Researcher: The target is a polymerase beta nucleotidyltransferase domain-containing protein.

Target sequence: MKSTDIIIEQLKKTKPQAIILFGSAARGEMGKDSDFDLLVIQETKKDYFDRVREVRAEIRANVPLDIIVLTPKEARELPKKNSFFAQILKEGKLLYGRI

Starting antibody Fv, with its heavy chain (HC) and light chain (LC) each numbered sequentially: VH: EVQLVESGGGLVQPGGSLRLSCAASGFTLRDYKMNWVRQAPGKGLEWVGEIDDGLGPDTTHYAESVKGRFTISRDDSKNSLYLQMNSLKTEDTAVYYCARLDSLPADSDNPDDNMEPWGQGTTVTVSS VL: DIVMTQTPLSLSVTPGQPASISCKSSQSLRLYKNIYSLNWVLQKPGQSPQRLIYEASKRDSGVPDRFSGSGSGTDFTLKISRVEAEDVGVYYCMQLYRGVTFGQGTKLEIK

Predicted complex (target, then binder):
Amino acid sequence: MKSTDIIIEQLKKTKPQAIILFGSAARGEMGKDSDFDLLVIQETKKDYFDRVREVRAEIRANVPLDIIVLTPKEARELPKKNSFFAQILKEGKLLYGRI
Amino acid sequence: EVQLVESGGGLVQPGGSLRLSCAASGFTLRDYKMNWVRQAPGKGLEWVGEIDDGLGPDTTHYAESVKGRFTISRDDSKNSLYLQMNSLKTEDTAVYYCARLDSLPADSDNPDDNMEPWGQGTTVTVSS
Amino acid sequence: DIVMTQTPLSLSVTPGQPASISCKSSQSLRLYKNIYSLNWVLQKPGQSPQRLIYEASKRDSGVPDRFSGSGSGTDFTLKISRVEAEDVGVYYCMQLYRGVTFGQGTKLEIK
């Protein structure tokens, strides 16, 4: 939880619309070297590699992170036709912003 | 039946221009990211560029070898993809394919959205 | 740019024998956990490319189960457990993580 608060403050510098925690951390477990799984929703015209690279560049935490970056439109449309993204939004906890 | 059909290839002199078309049928082209890929005679496949789906901004990306000379566009009312090629060089000689390529995780529960159709190709020859 | 290195560039295989093609990327192709943005396509003589494998290990619809993909990170392999005459053509690995880049191709022939 402290690590997620620090990460959220760092990520606010990229001006995200929302930050969603999912995976094992969202379910309230942890203990050892569980990855933090984050969905960052932000408007961007960059391809996927550059989106993730830009977002990771603001993070100074030394924890294992898996980051997915979607535009607001992708976050609305992909869950309708892709069960992988639907599950992320179903189990995820909104840490910042909305949608 | 999902199908992509390219047209507009031909013989052109260096420095010339040519516009390729790709007609989509069996799916709504606007819903998908689209790509152009080329293959020089006897050579491998080379990516030319992409255009994002039409549900957001028409963001394009290009290979360095064609950047500034080629432009990808879409006409959703004709369900068609285009490649405008300017300042053509002899090294642009190739068969040009349009293709639906997607970088995001596929949904195994919806096979129509998890297809990778390719056209049959159209030949561009740039020669004096 | 992400460089894709494919080996071997040519294979000559007796029918019924296995074949293996290696593909290495200059950067990780990991989208999320064990999902990799790497496809294998086959271009049969006189035809356009057709996808065989997506996400490194998932067979496309209608692809025989003698084809299998594996690998992670930067190292990927396509295997054909028993090569048949219809398998001739050029095999490409393709990354879709940042733009699209193809390997150089592996020409498969029957001897």

Modeller: All structures and binding outcomes discussed here are computed predictions, not measurements.

Researcher: What happens in the first trial, HC L55F with LC Y32D?

Modeller: Predicted affinity is lower, so the starting design remains the template. HC L55 in CDR-H2 only grazes target K73, whereas LC Y32 in CDR-L1 nestles among target F22, D37, D66, I68 and F84 and hydrogen-bonds to D37. The variant has no reliable pose. Replacing a ring with a negative charge beside those aspartates is plausibly costly, but neither mutation is tested alone.

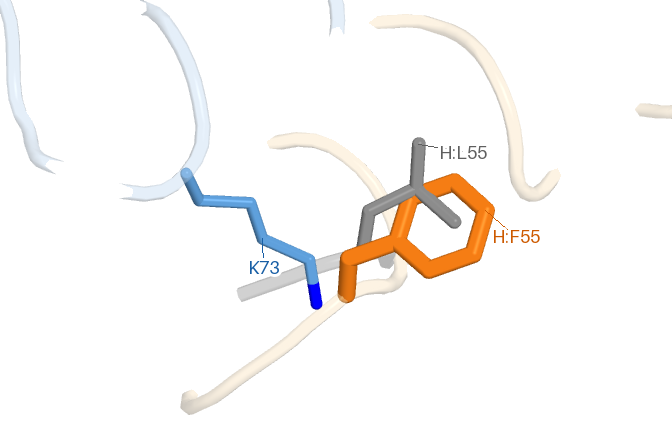
HC L55F near target K73, with the variant overlaid on the template's pose, the old side chain gray, the new one orange and target residues blue. In every panel, a dashed line is a polar contact in that particular model; the discussion ignores those that don't recur across predictions.

Researcher: How does LC Y97W, in CDR-L3, compare?

Modeller: It is predicted to be neutral and is not kept. Tyrosine rests against target F49, and the larger tryptophan also reaches Y48. Nearby, LC L31 gains a backbone hydrogen bond to target Y48, while LC K33 loses its salt bridge to target D66, so gains and losses may balance.

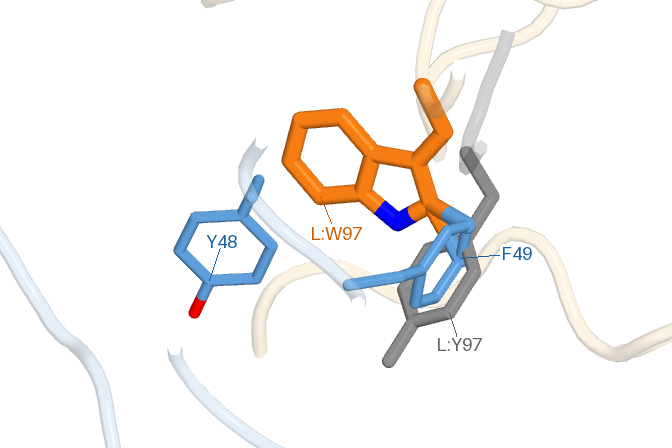
LC Y97W with target Y48 and F49.

Researcher: And HC T59D together with LC R30A?

Modeller: The pair ranks about level with the template, which stays. HC 59 in CDR-H2 goes from a glancing contact with target K45 to a salt bridge, while alanine at LC 30 gives up the arginine's salt bridge to target D66. These effects may cancel, or both may be small.

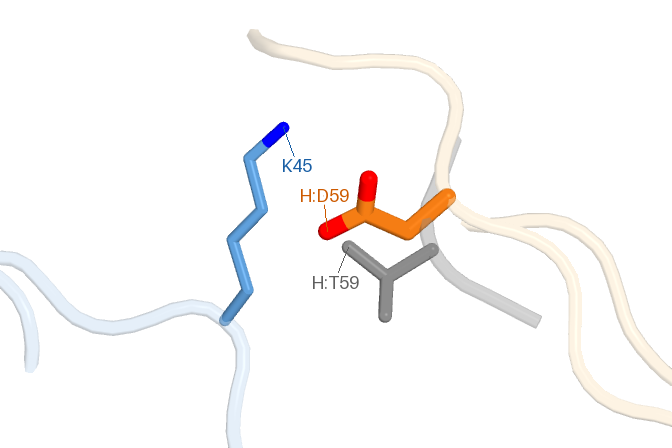
HC T59D with target K45.

Researcher: What does HC D31G do in CDR-H1?

Modeller: Predicted affinity is essentially unchanged, and the template keeps its aspartate. That residue hardly reaches target K81, while glycine hydrogen-bonds to it through the backbone. The new bond brings no evident advantage.

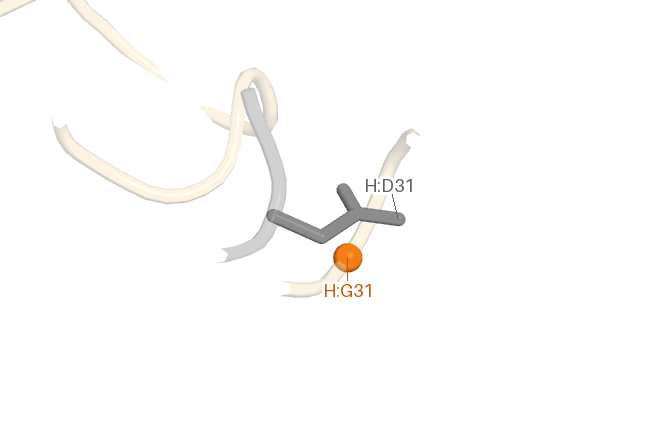
HC D31G, with no target residue near enough to show.

Researcher: What about LC R98Q in CDR-L3?

Modeller: The modelled interaction gets weaker, so arginine stays. It lies against target F49 and forms a salt bridge with D50, despite the nearby positive charge of target R53. The glutamine variant cannot be placed with confidence, but an uncharged side chain cannot keep that salt bridge, a likely reason for the drop.

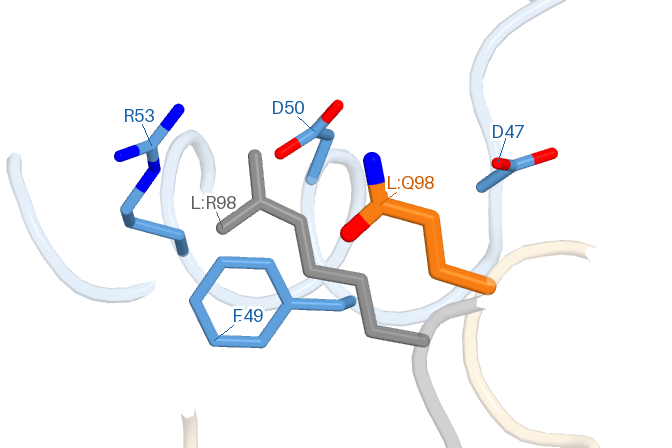
LC R98Q with target D47, F49, D50 and R53.

Researcher: How does LC Y32H/Y97F fare?

Modeller: It ranks about the same and is not carried forward. Histidine at LC 32 keeps the hydrogen bond to target D37 and the packing against F22, D66, I68 and F84, suggesting that another polar ring can serve here. Phenylalanine at LC 97 still meets target F49 and adds Y48.

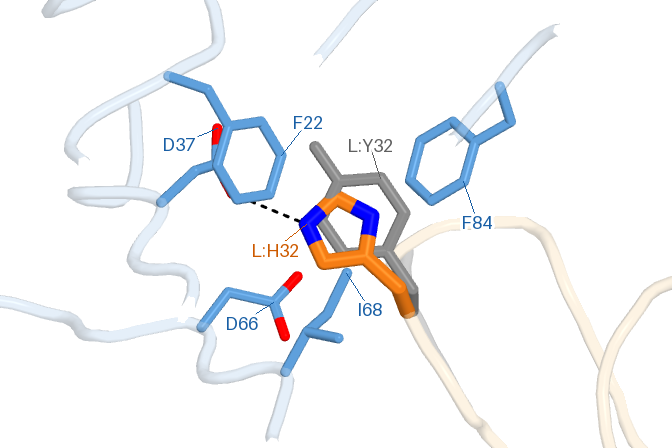
LC Y32H with target F22, D37, D66, I68 and F84.

Researcher: What comes of HC A106N with LC K33H?

Modeller: The combination is predicted to be neutral, leaving the template as it is. Either residue at HC 106, in CDR-H3, only brushes target N82. At LC 33, salt bridges to target D37 and D66 give way to packing and a hydrogen bond with D37, so a full positive charge seems dispensable there.

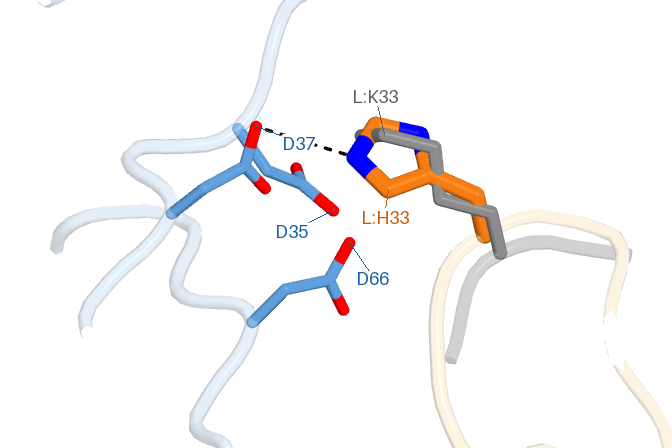
LC K33H with target D35, D37 and D66.

Researcher: And HC D31W with LC Y32P?

Modeller: This variant ranks lower and is set aside. Its pose is too uncertain to describe. HC D31 has little contact with target K81 to lose, whereas proline at LC 32 removes the aromatic ring and the hydroxyl available to target D37, and constrains the backbone. That makes proline the likelier cause, though the trial does not isolate it.

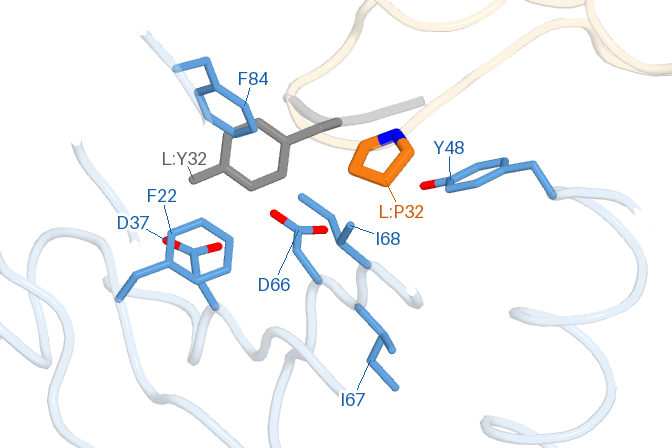
LC Y32P with target residues including F22, D37, D66, I68 and F84.

Researcher: What is the result of HC L104W in CDR-H3?

Modeller: Predicted affinity is much higher, and this variant becomes the template. Leucine contacts only target L78, while tryptophan spreads across Y48, L70, E74, L78 and F85. Its broad ring probably covers a largely hydrophobic surface that leucine is too small to fill. LC R98 also no longer sits close to the like charge of target R53 in this model.

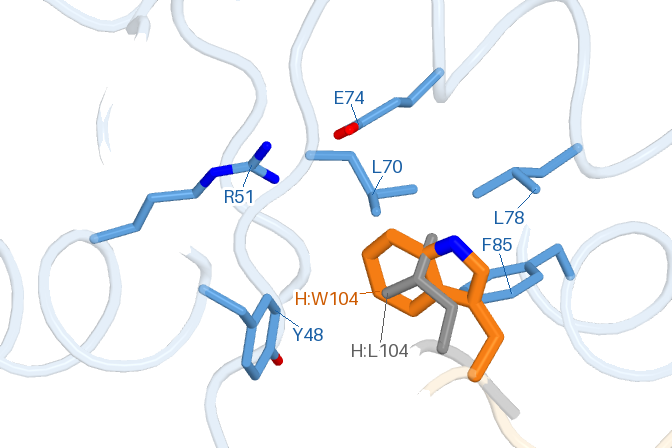
HC L104W with target Y48, R51, L70, E74, L78 and F85.

Researcher: On that template, what does HC P57D/S103L do?

Modeller: The modelled interaction gets stronger, and both mutations join the template. In CDR-H2, aspartate forms a salt bridge with target K45, which proline scarcely reaches. In CDR-H3, leucine settles against target Y48, where serine has no lasting contact. Charge pairing and hydrophobic burial could each help, but the pose also shifts, with HC W104 exchanging target L70 for F84, so neither mutation can take the credit alone.

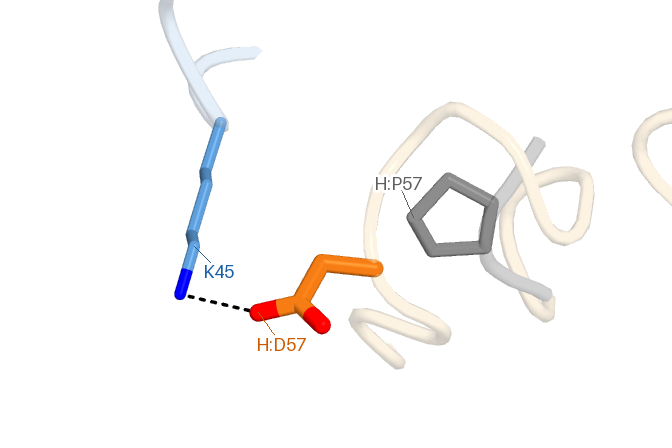
HC P57D with target K45.

Researcher: How about HC D107G, further along CDR-H3?

Modeller: It is predicted to be deleterious and is dropped. In the template, the aspartate makes a backbone-to-backbone hydrogen bond with target K81, lies against N82 and S83, and hydrogen-bonds to both the backbone and side chain of S83. Glycine retains only a faint contact with target N82. Losing that polar network probably explains the result.

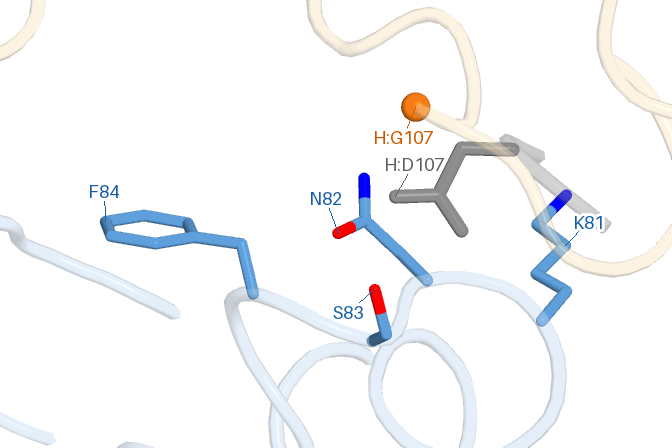
HC D107G with target K81, N82, S83 and F84.

Researcher: Where does HC L55D rank?

Modeller: About level with the template, so leucine stays. Both side chains lie against target K73, and aspartate adds a salt bridge, while LC Q27 loses contact with target F49. The charge pair may only repay the cost of shedding water from the charged groups.

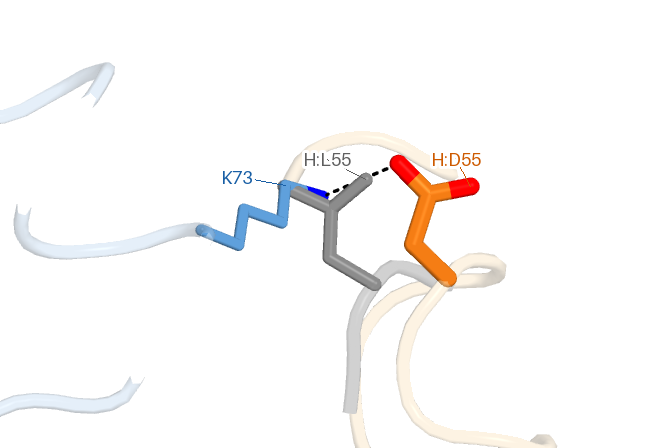
HC L55D with target K73.

Researcher: What does LC Y97F do by itself?

Modeller: The modelled interaction is about as strong as before, and the template is unchanged. Phenylalanine preserves the packing against target Y48 and F49 and the backbone hydrogen bond with F49. The tyrosine hydroxyl therefore appears to contribute little.

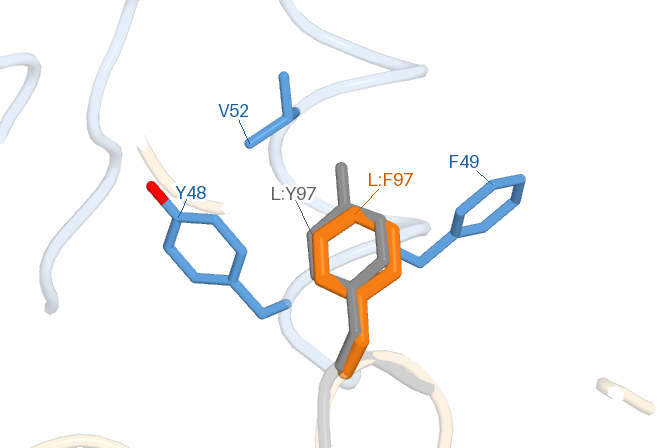
LC Y97F with target Y48, F49 and V52.

Researcher: And HC L103F/D107Y?

Modeller: Predicted affinity is lower, so neither is kept. Phenylalanine at HC 103 meets target Y48, as leucine does. Tyrosine at HC 107 reaches target F84 but loses the hydrogen bonds to K81 and S83, and HC W104 comes away from target L78. The lost bonds echo HC D107G, although the bulkier residue at HC 103 may share the blame.

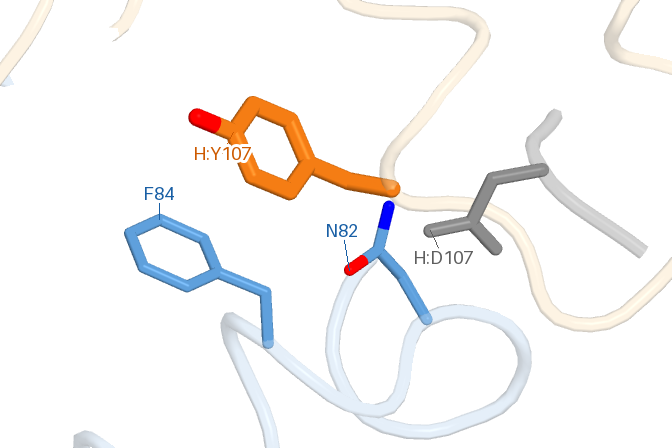
HC D107Y with target N82 and F84, the template overlaid on the variant's pose.

Researcher: What happens with LC Y97G?

Modeller: It is predicted to be beneficial and enters the template. The ring's packing disappears, but the backbone now hydrogen-bonds to the backbone of target Y48 as well as F49. LC I2 and LC L29 gain contact with target F49, while LC Q27 and LC R98 lose it. Since tyrosine, phenylalanine and tryptophan rank alike here, removing the bulk may let the loop fit more closely against the target's main chain.

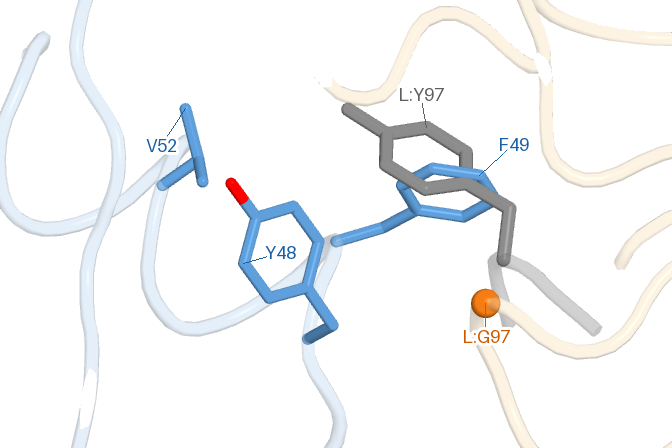
LC Y97G with target Y48, F49 and V52.

Researcher: How does HC D107K with LC S37P compare?

Modeller: It ranks lower, and the template stands. At HC 107, the network with target K81 and S83 gives way to a backbone hydrogen bond to N82. Proline in CDR-L1 presses against target F49, which serine only skims. HC D53 also loses its salt bridge to target K73 as HC D57 gains one, and HC W104 leaves target L78. Removing HC D107 is again the likely cost, though an effect of the proline cannot be excluded.

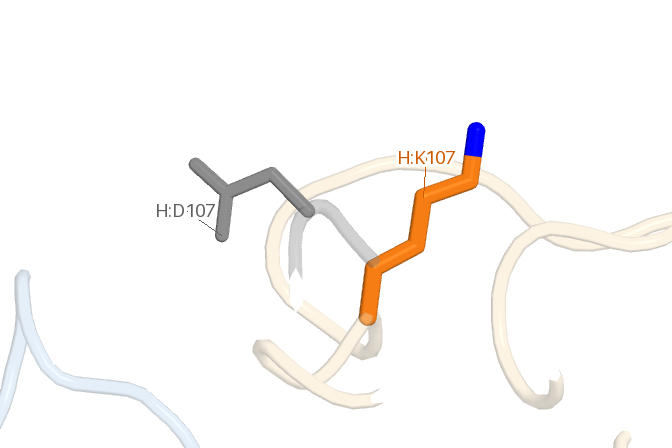
HC D107K, with the template overlaid on the variant's pose and no target residue near enough to show.

Researcher: Which design ranks highest overall?

Modeller: The one carrying HC P57D/S103L/L104W and LC Y97G. Its predicted affinity is much higher than that of the starting design, and its interface is modelled with confidence.

Its sequence: VH: EVQLVESGGGLVQPGGSLRLSCAASGFTLRDYKMNWVRQAPGKGLEWVGEIDDGLGDDTTHYAESVKGRFTISRDDSKNSLYLQMNSLKTEDTAVYYCARLDLWPADSDNPDDNMEPWGQGTTVTVSS VL: DIVMTQTPLSLSVTPGQPASISCKSSQSLRLYKNIYSLNWVLQKPGQSPQRLIYEASKRDSGVPDRFSGSGSGTDFTLKISRVEAEDVGVYYCMQLGRGVTFGQGTKLEIK

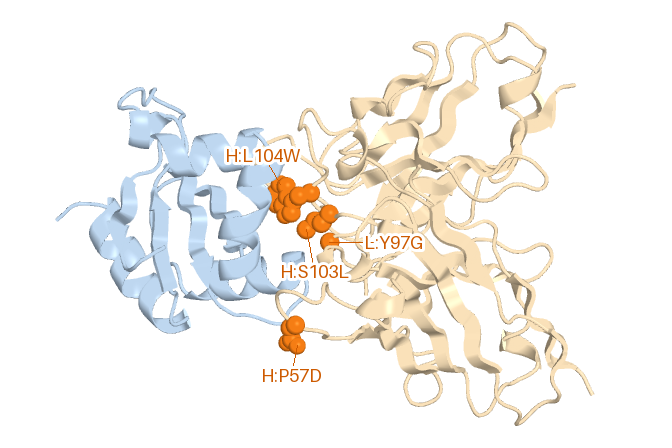
The whole final complex, with the target pale blue, the binder pale orange and the side chains that differ from the start as orange spheres.

Researcher: What does this target want from a binder?

Modeller: The predictions favor a large aromatic side chain at HC 104, where tryptophan covers target Y48, L78 and F85, and glycine at LC 97, pairing with the backbone of target Y48 and F49. Leucine at HC 103 and aspartate at HC 57 are favored as a pair, although the salt bridge to target K45 is not among the final contacts.

They also favor keeping aspartate at HC 107 for its hydrogen bonds around target K81 to S83, arginine at LC 98 opposite target D50, and a hydrogen-bonding ring, tyrosine or histidine, at LC 32 beside target D37.

The changes to avoid are glycine at HC 107 and glutamine at LC 98 and, on the less direct evidence of paired mutations, tyrosine or lysine at HC 107 and aspartate or proline at LC 32. Exchanging aromatic rings at LC 97 or adding a salt bridge from HC 55 to target K73 brings no predicted gain.